Interviewer: The starting design is a 91-residue minibinder: GLSEEEVRERLKKLFGGGDFFDEEVFKRLKEIYRFLREAAGKKYSKKEIKKIKKKLKKLMKKNKVSFDFIFDMLAQDEEVYELLEKIKKAQ

Its target is the copper chaperone PCu(A)C from Comamonas: MRPLFPSLLAAFAFATASSAFAHVTVSNPWARATVAQQQASGVFMELRSAHDNAQLVGVKTDAASSAEVHEMRMEDNVMKMRAVPSVSLPSGQTVSLKPGGYHIMLMGLKKPLTAGENVDLTLEVLHADGAKESIAVSAPVRALAPAASAHPPASGGHQHQH

Backbone model:
């Protein structure tokens, strides 16, 4: 004969319908920091499509005059670089954009790419049904001279830590 | 000169660390990087740059890589980049 607590919480779980359409997942994005007066750099990442027959067909960014997908491949027994119109993203496979493979080239950089900053870019994906997907990516810029931290200064840098 | 372990470590950093390290690219670039790294950071006459270019061309043929590939992969070693720019401009 105890009164029941009000059960007014019964309506909490009506979540939205998921929008699982044609998603391409980006992981581990990064950009090369520039040195000297370089006018170009690379952007790298991993891509995975939930659906068959997706293609990376374009890249846009405000950081450069143009962005293209390039392929490092063997041609005539020589490892070469060339622009390609697309990269296939087979369903459930991780496609790596990496040095020495497919990667994004930024050309005509508007300013140097500095370690600790990010480069923002938009990937354009074309799906088998003709649908287009635009994916925002923020790629951290990595410095390639971590050797500055790997060599002690001539002044014995470990001493000032006492 | 640089040991293979030192070359591997430097190239791994240029490739963005171990996550993006490619052994096939390393095998094709290690001899070229060692040559360029040991030659970099010095001043050269036009004659000397042409000699370096000639040696680089032999290594490119041996390791089956193009100049554009070398330039792209090694560009973030600043002193090597500067040497490659001089080689590119040399006749």
């Amino acid at each position: 004969m105890r009164p029941l607590f009000p059960s007014l919480l019964a309506a909490f779980a009506f979540a939205t319908a998921s929008s699982a359409f044609a998603h391409v997942t980006v992981s581990n994005p990064w950009a090369r920091a520039t040195v000297a007066q370089q006018q170009a750099s690379g952007v790298f990442m991993e891509l995975r499509s939930a659906h068959d027959n997706a293609q990376l067909v374009g890249v846009k960014t405000d950081a450069a005059s143009s962005a293209e997908v390039h392929e490092m491949r063997m041609e005539d027994n020589v490892m070469k670089m060339r622009a390609v119109p697309s990269v296939s993203l087979p369903s459930g496979q991780t496609v790596s954009l990496k040095p020495g493979g497919y990667h994004i080239m930024l050309m005509g950089l508007k300013k140097p790419l500095t370690a600790g900053e990010n480069v923002d870019l938009t990937l354009e994906v074309l799906h088998a049904d003709g649908a287009k997907e635009s994916i925002a990516v923020s790629a951290p810029v990595r410095a390639l001279a971590p050797a500055a931290s790997a060599h002690p200064p001539a002044s014995g840098g470990h001493q000032h830590q006492h | 000169g640089l040991s293979e372990e030192e070359v591997r470590e430097r190239l791994k950093k240029l490739f963005g660390g171990g996550d993006f390290f490619d052994e096939e690219v390393f095998k094709r670039l290690k001899e070229i990087y060692r040559f360029l790294r040991e030659a970099a950071g010095k001043k050269y006459s036009k004659k000397e740059i042409k000699k370096i270019k000639k040696k680089l061309k032999k290594l490119m043929k041996k390791n089956k890589v193009s100049f554009d590939f070398i330039f792209d992969m090694l560009a973030q070693d600043e002193e090597v980049y500067e040497l490659l720019e001089k080689i590119k401009k040399a006749q």

How do they sit together?

Designer: All structures and binding effects here are computed rather than measured, and may be mistaken. The binder's K64 and S66 form backbone hydrogen bonds with the target's strand residue M79, while binder F69 rests on target M72 and M79. Binder F20 lies against target W30, K98 and P99, and binder D72 forms a salt bridge with target R32.

Interviewer: With that as the parent, does L14F+G16D+V25I+K64H weaken or strengthen the grip?

Designer: Originally, L14 touches target L144, V25 touches target G100, and G16's backbone bonds to target R142. K64 meets target N77 and M79. Predicted grip is essentially unchanged. The binder shifts, I25 reaches target M72, and the R142 bond goes. H64 keeps the M79 bond, probably because it requires only backbone atoms.

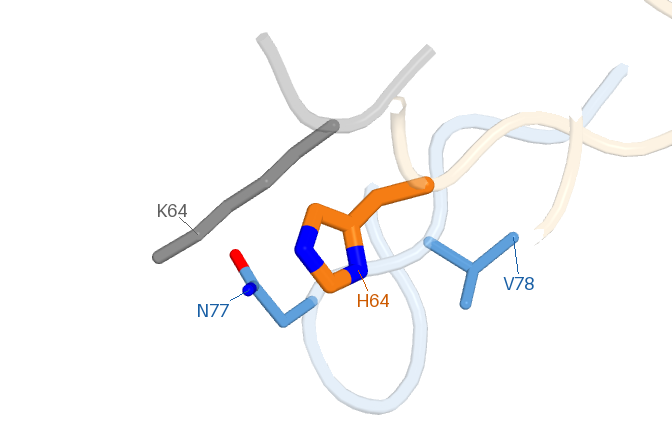
K64H beside target N77 and V78, with the old side chain gray, the new one orange and target residues blue. These views use one predicted model apiece and draw its polar contacts as dashes; the text follows the consensus of the predictions, so the two can differ.

Interviewer: For F15L+V65N, which way does binding move?

Designer: F15 grazes target W30 and P99, and V65 grazes target V78 and M79. Predicted binding moves neither way. L15 settles against P99 while N65 stays peripheral, suggesting that neither replacement disturbs much.

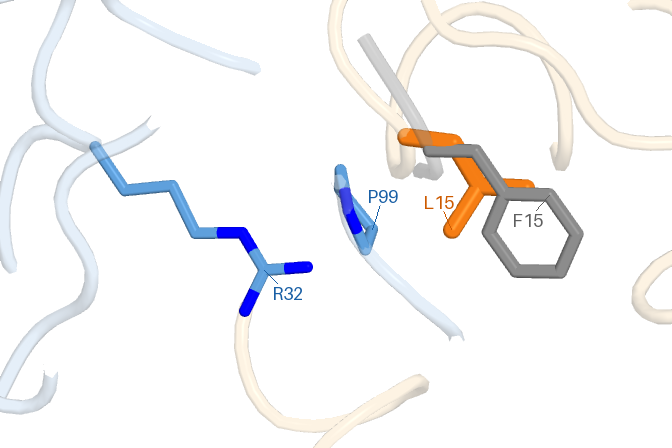
F15L with target R32 and P99.

Interviewer: Say we put in F69E. Gain, loss or no real change?

Designer: F69, in helix 4, lies on target M72 and M79. A predicted loss. The mutant has no reliable placement, plausibly because a charged carboxylate is a poor substitute for a ring against greasy methionines.

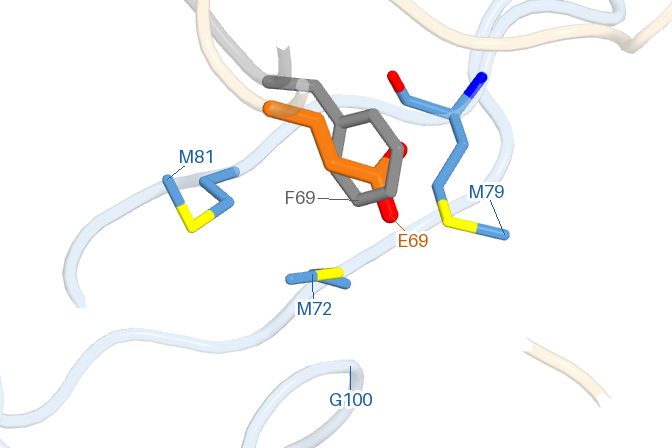
F69E with target M72, M79, M81 and G100.

Interviewer: Does V25D+V65M loosen or tighten the hold?

Designer: V25, in helix 2, rests on target G100, and V65 skims target V78 and M79. The modelled hold loosens, and the docking becomes uncertain. Burying aspartate's charge could be costly, but neither replacement is tested alone.

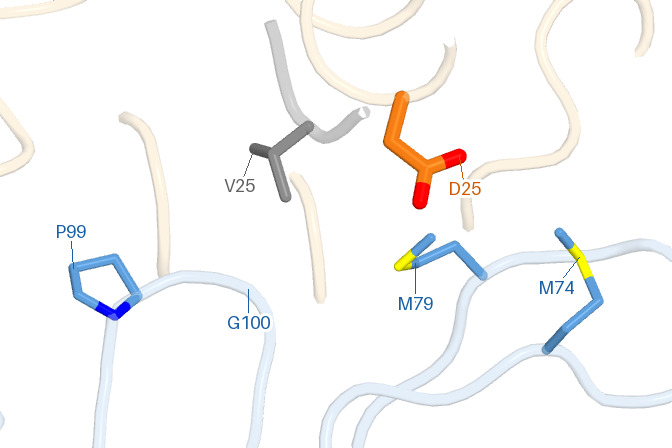
V25D laid onto the parent's pose, with target M74, M79, P99 and G100.

Interviewer: In which direction does L14I+F69Y take binding?

Designer: L14 contacts target L144, and F69 contacts target M72 and M79. Expected binding stays about level. In a shifted pose, Y69 keeps both methionines, I14 only brushes L144, and binder R28 leaves target M74. Keeping an aromatic ring seems sufficient in this setting.

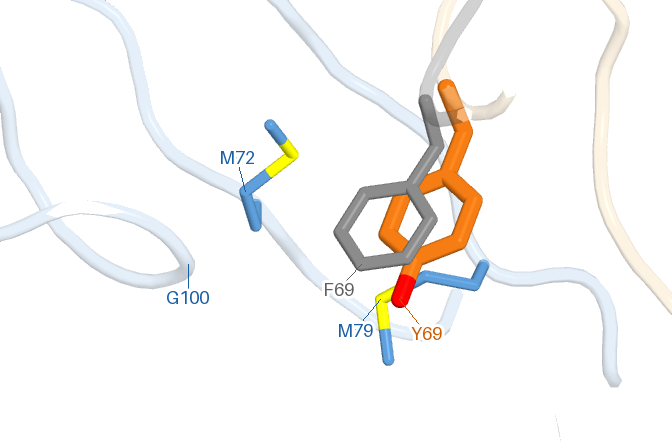
F69Y with target M72, M79 and G100.

Interviewer: Suppose we make D68N. Any gain or loss?

Designer: D68, in helix 4, has no lasting contact with the target. No real change is predicted. N68 just reaches target M81, and binder D72 loses its salt bridge to target R32, which suggests that bridge is dispensable.

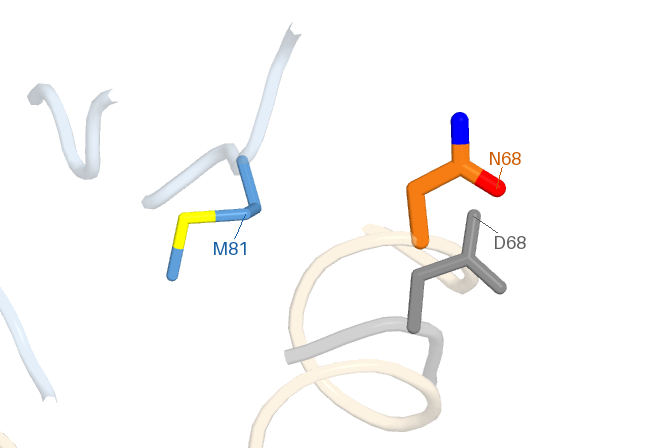
D68N beside target M81.

Interviewer: Is the grip weaker or stronger with F15I+F20A+V65F+Q76M?

Designer: F15 and V65 make glancing contacts, but F20 lies on target W30, K98 and P99. Q76 touches target R32 and L144 and bonds to target A33's backbone. The computed grip is weaker, with no dependable pose. Removing F20's ring is a plausible cause, though the other replacements could contribute.

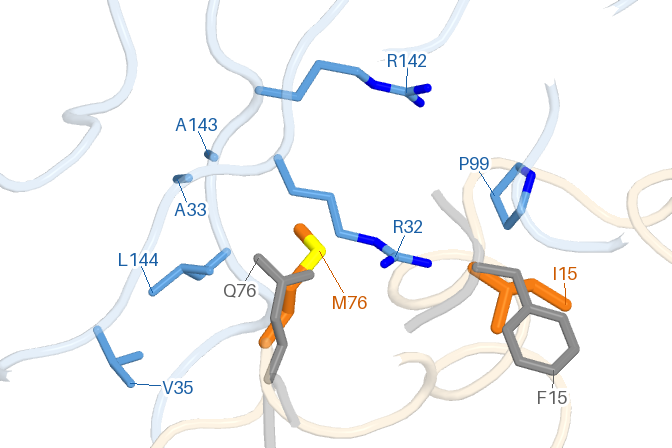
Q76M and F15I with target R32, A33, V35, P99, R142 and L144.

Interviewer: Does binding go up or down with D22E?

Designer: D22, in a loop, lightly touches target K98. Neither, by prediction. The binder shifts, its R28 bonding to target N77's backbone and its M73 leaving target P99. E22 only skims target K98 and G100, so extra length apparently adds little. The starting design remains the parent.

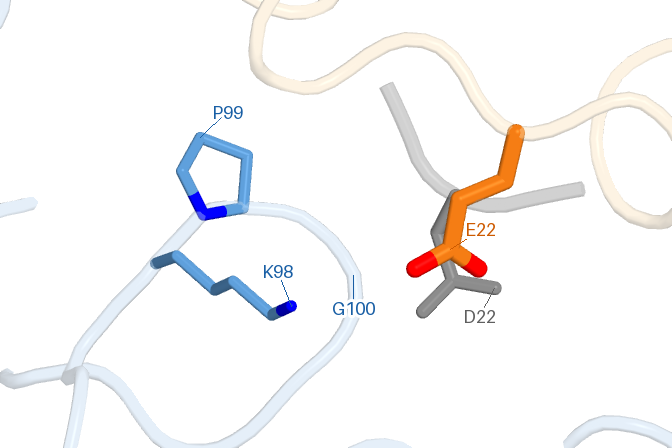
D22E with target K98, P99 and G100.

Interviewer: Say we introduce F20W. Gain, loss or neither?

Designer: F20 reaches from a loop to target W30, K98 and P99. A predicted gain, and this mutant becomes the parent. W20 keeps those partners and adds target F44. The larger indole ring probably covers this aromatic patch more completely, shielding more nonpolar surface from water.

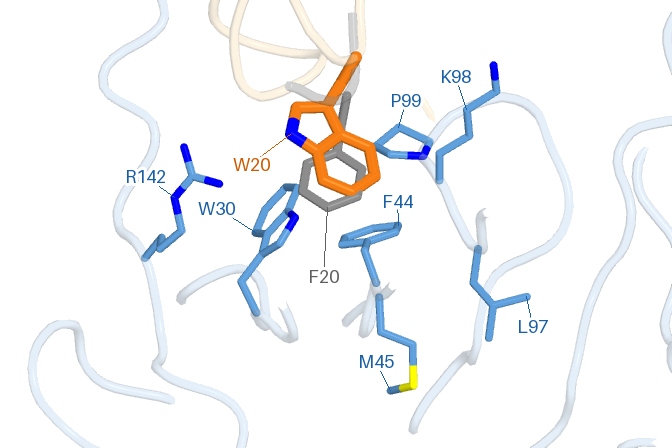
F20W among target W30, F44, L97, K98 and P99.

Interviewer: Does M73K weaken or strengthen this parent's grip?

Designer: M73, in helix 4, rests against target P99 and G100. The replacement is predicted to weaken it. K73 only grazes target M72, M81 and P99, and the binder moves, losing hydrogen bonds to target R142, M79 and Q38. Lysine has similar length, but its charge probably suits these nonpolar surroundings poorly.

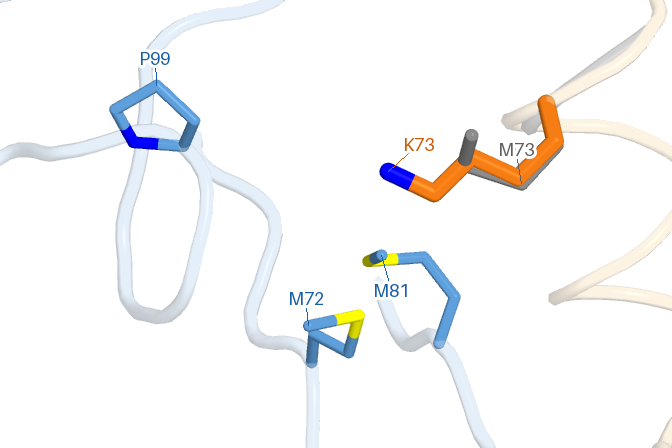
M73K with target M72, M81 and P99, the parent laid onto the new pose.

Interviewer: For L14I+K64R+Q76K+E78R, where does binding head?

Designer: L14 now skims target R32, L144 and P146. K64 meets target N77 and M79, Q76 meets target R32, A33 and L144, and E78 touches target V35. Sharply downward, in the prediction, with no trustworthy placement. Added positive charge near target R32 may be repelled, though no single replacement can be blamed.

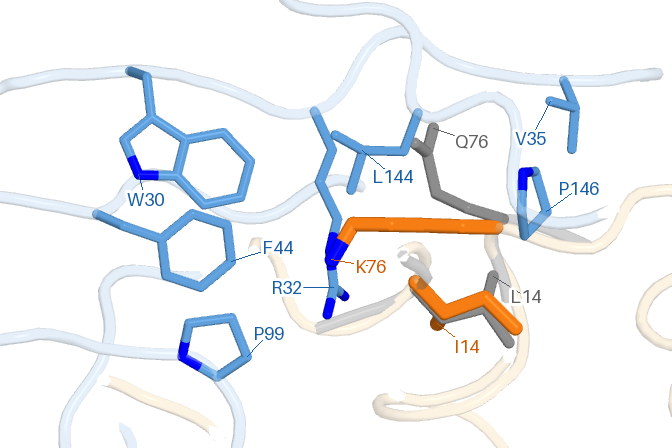
Q76K and L14I laid onto the parent's pose, with target W30, R32, V35, L144 and P146.

Interviewer: Suppose we build in K13E+D72E+A75I+Q76G. Gain, loss or no real change?

Designer: K13 brushes the target's L144 to P146 loop. D72 touches target M81 and bonds through its backbone to target R32, as A75 does to target Q38. Q76 meets target R32, A33 and L144. A computed gain, so all four are carried forward.

The pose shifts, and E72 hydrogen-bonds to target H70 and H103 while lying against target M81 and M105. I75 rests on target R32 and A40, whereas E13 and G76 make only faint contact. Glutamate's extra carbon may bring its carboxylate within reach of the histidines, and isoleucine offers more nonpolar surface, but this mutant cannot divide the credit.

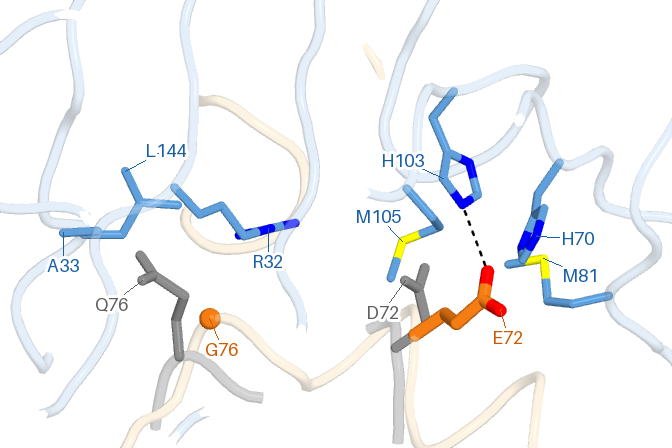
D72E and Q76G with target R32, H70, M81, H103, M105 and L144.

Interviewer: Does K64P loosen or tighten the hold?

Designer: K64 lies along target N77 and V78 and pairs with target M79's backbone. The expected hold is much the same, so the parent stays. P64 keeps V78 and the backbone bond. Proline has no amide hydrogen to donate, so that bond presumably uses its carbonyl.

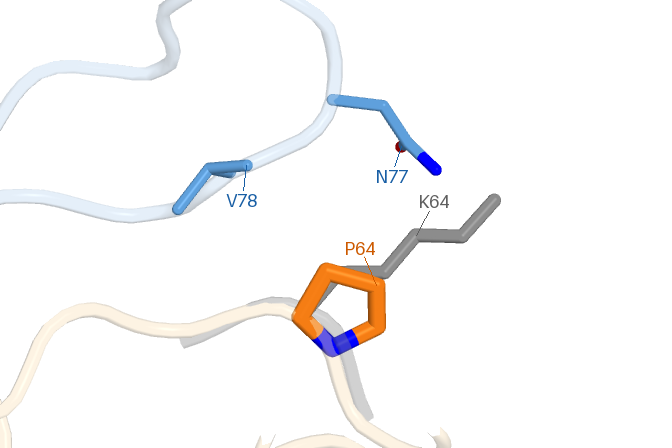
K64P beside target N77 and V78.

Interviewer: Which way does binding move with F69Y alone, on this parent?

Designer: F69 now contacts target M72, M79, K80 and M81. Predicted binding goes down. Y69 loses K80, binder V25 loses target M72, and binder M73 loses target M81. Tyrosine is tolerated alongside L14I in the starting design, so this more closely fitted arrangement may have less room for its hydroxyl.

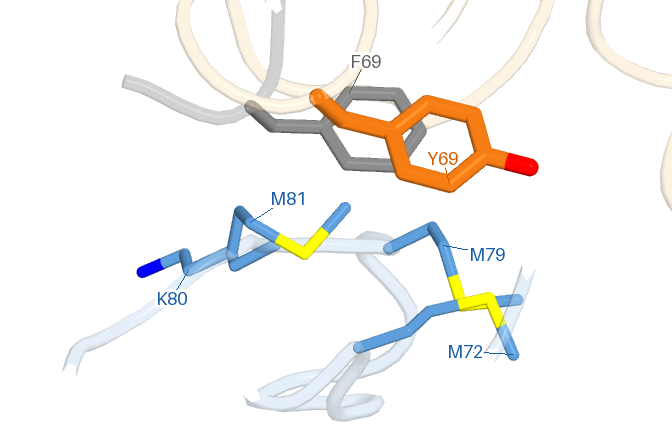
F69Y with target M72, M79, K80 and M81.

Interviewer: Say we put in E72W. Is that a gain, a loss or neither?

Designer: E72 bonds to target H70 and H103 and touches target M81 and M105. A large predicted loss. W72 spreads across target residues including F44, M72, H103 and M105, and bonds to target P99's backbone. However, the histidine bonds disappear, and binder F69 and M73 both lose target M81. Broad contact apparently cannot repay the loss of matched polar partners and the disturbance to neighbors.

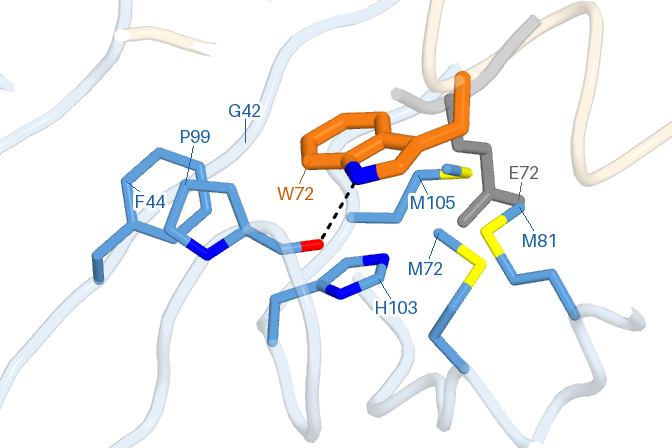
E72W with target F44, M72, M81, P99, H103 and M105.

Interviewer: Does E72Y+I75S weaken or strengthen the grip?

Designer: E72 holds those target histidines, and I75 leans on target R32 and A40. The modelled grip weakens greatly. Y72 makes wide contact without the histidine bonds, S75 bonds to target Q38, and binder F69 and M73 again leave target M81. The resemblance to E72W points to the bulky ring, although losing isoleucine may also matter.

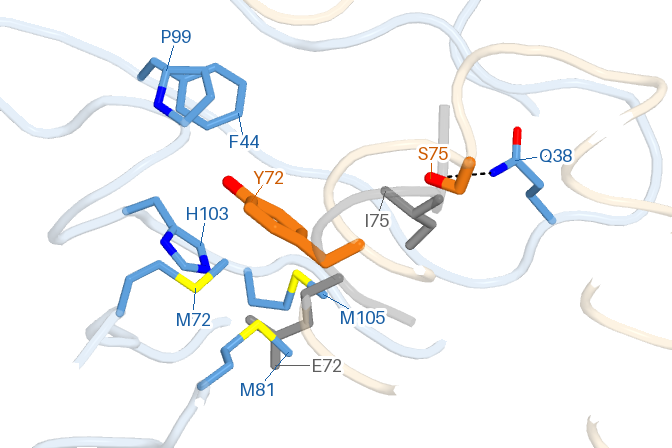
E72Y and I75S with target Q38, F44, M81, H103 and M105.

Interviewer: For L14P+I75L, does binding rise or fall?

Designer: L14's backbone bonds to target R32, and I75 touches target R32 and A40. Predicted binding holds about steady, and the parent is kept. P14 only grazes R32, while L75 reaches target M105 and bonds through its backbone to target Q38. Binder M73 leaves target P99 and G100. These exchanges may roughly cancel.

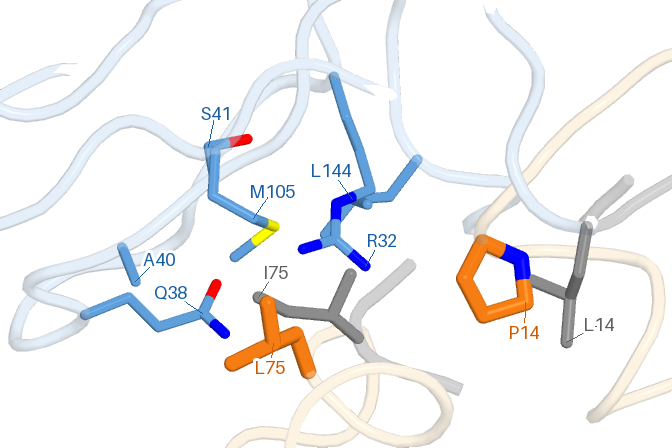
I75L and L14P with target R32, Q38, A40, M105 and L144.

Interviewer: Suppose we introduce S66E+E78A. Gain, loss or no real change?

Designer: S66 pairs with target M79's backbone and touches target K80, while E78, in helix 5, rests on target V35. A predicted gain, and both replacements are kept. E66 retains serine's contacts and adds a salt bridge to K80, and A78 still touches V35. Binder V65 settles onto target M79, though binder I75 leaves target R32. The new charge pair is the likeliest explanation, but it is not tested separately.

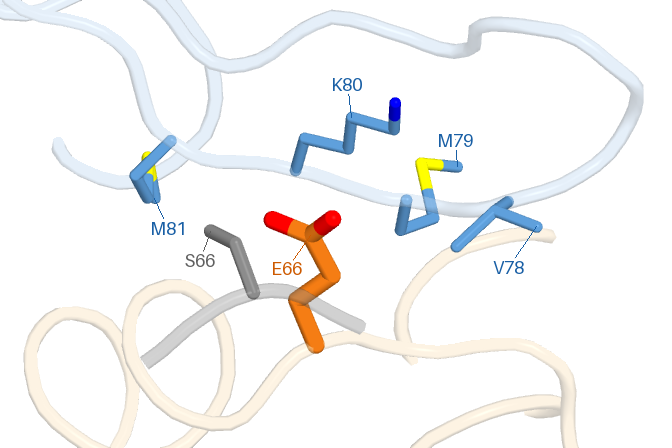
S66E with target V78, M79, K80 and M81.

Interviewer: Which design comes out best overall?

Designer: That mutant, which carries K13E+F20W+S66E+D72E+A75I+Q76G+E78A. Its interface is confidently modelled, and it is predicted to bind far better than the start. Its sequence is: GLSEEEVRERLKELFGGGDWFDEEVFKRLKEIYRFLREAAGKKYSKKEIKKIKKKLKKLMKKNKVEFDFIFEMLIGDAEVYELLEKIKKAQ

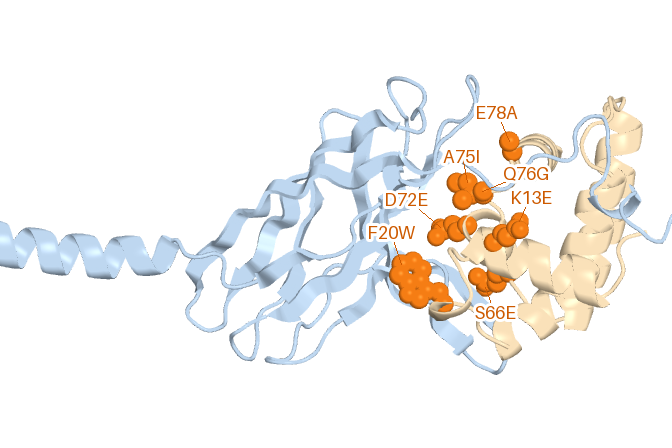
The final complex, with the target pale blue, the binder pale orange and side chains that differ from the start as orange spheres.

Interviewer: So what does this target want from a binder?

Designer: The predictions favor nonpolar anchors combined with well-placed acids. On the binder, that means tryptophan at 20 against target W30 and F44, phenylalanine at 69 among the target's methionines, and methionine at 73 beside target P99. They also favor glutamate at 72 for target H70 and H103, glutamate at 66 for target K80, and isoleucine or leucine at 75, although those gains come from combined replacements. Binder positions 64 and 66 should keep their backbone pairing with target M79, while the side chain at 64 can vary.

The predictions argue against charge at 69 or 73, tyrosine at 69 once the fit is close, and large aromatic rings at 72. Less certainly, they disfavor shrinking the side chain at 20, placing an acid at 25, or adding positive charge at 76 and 78.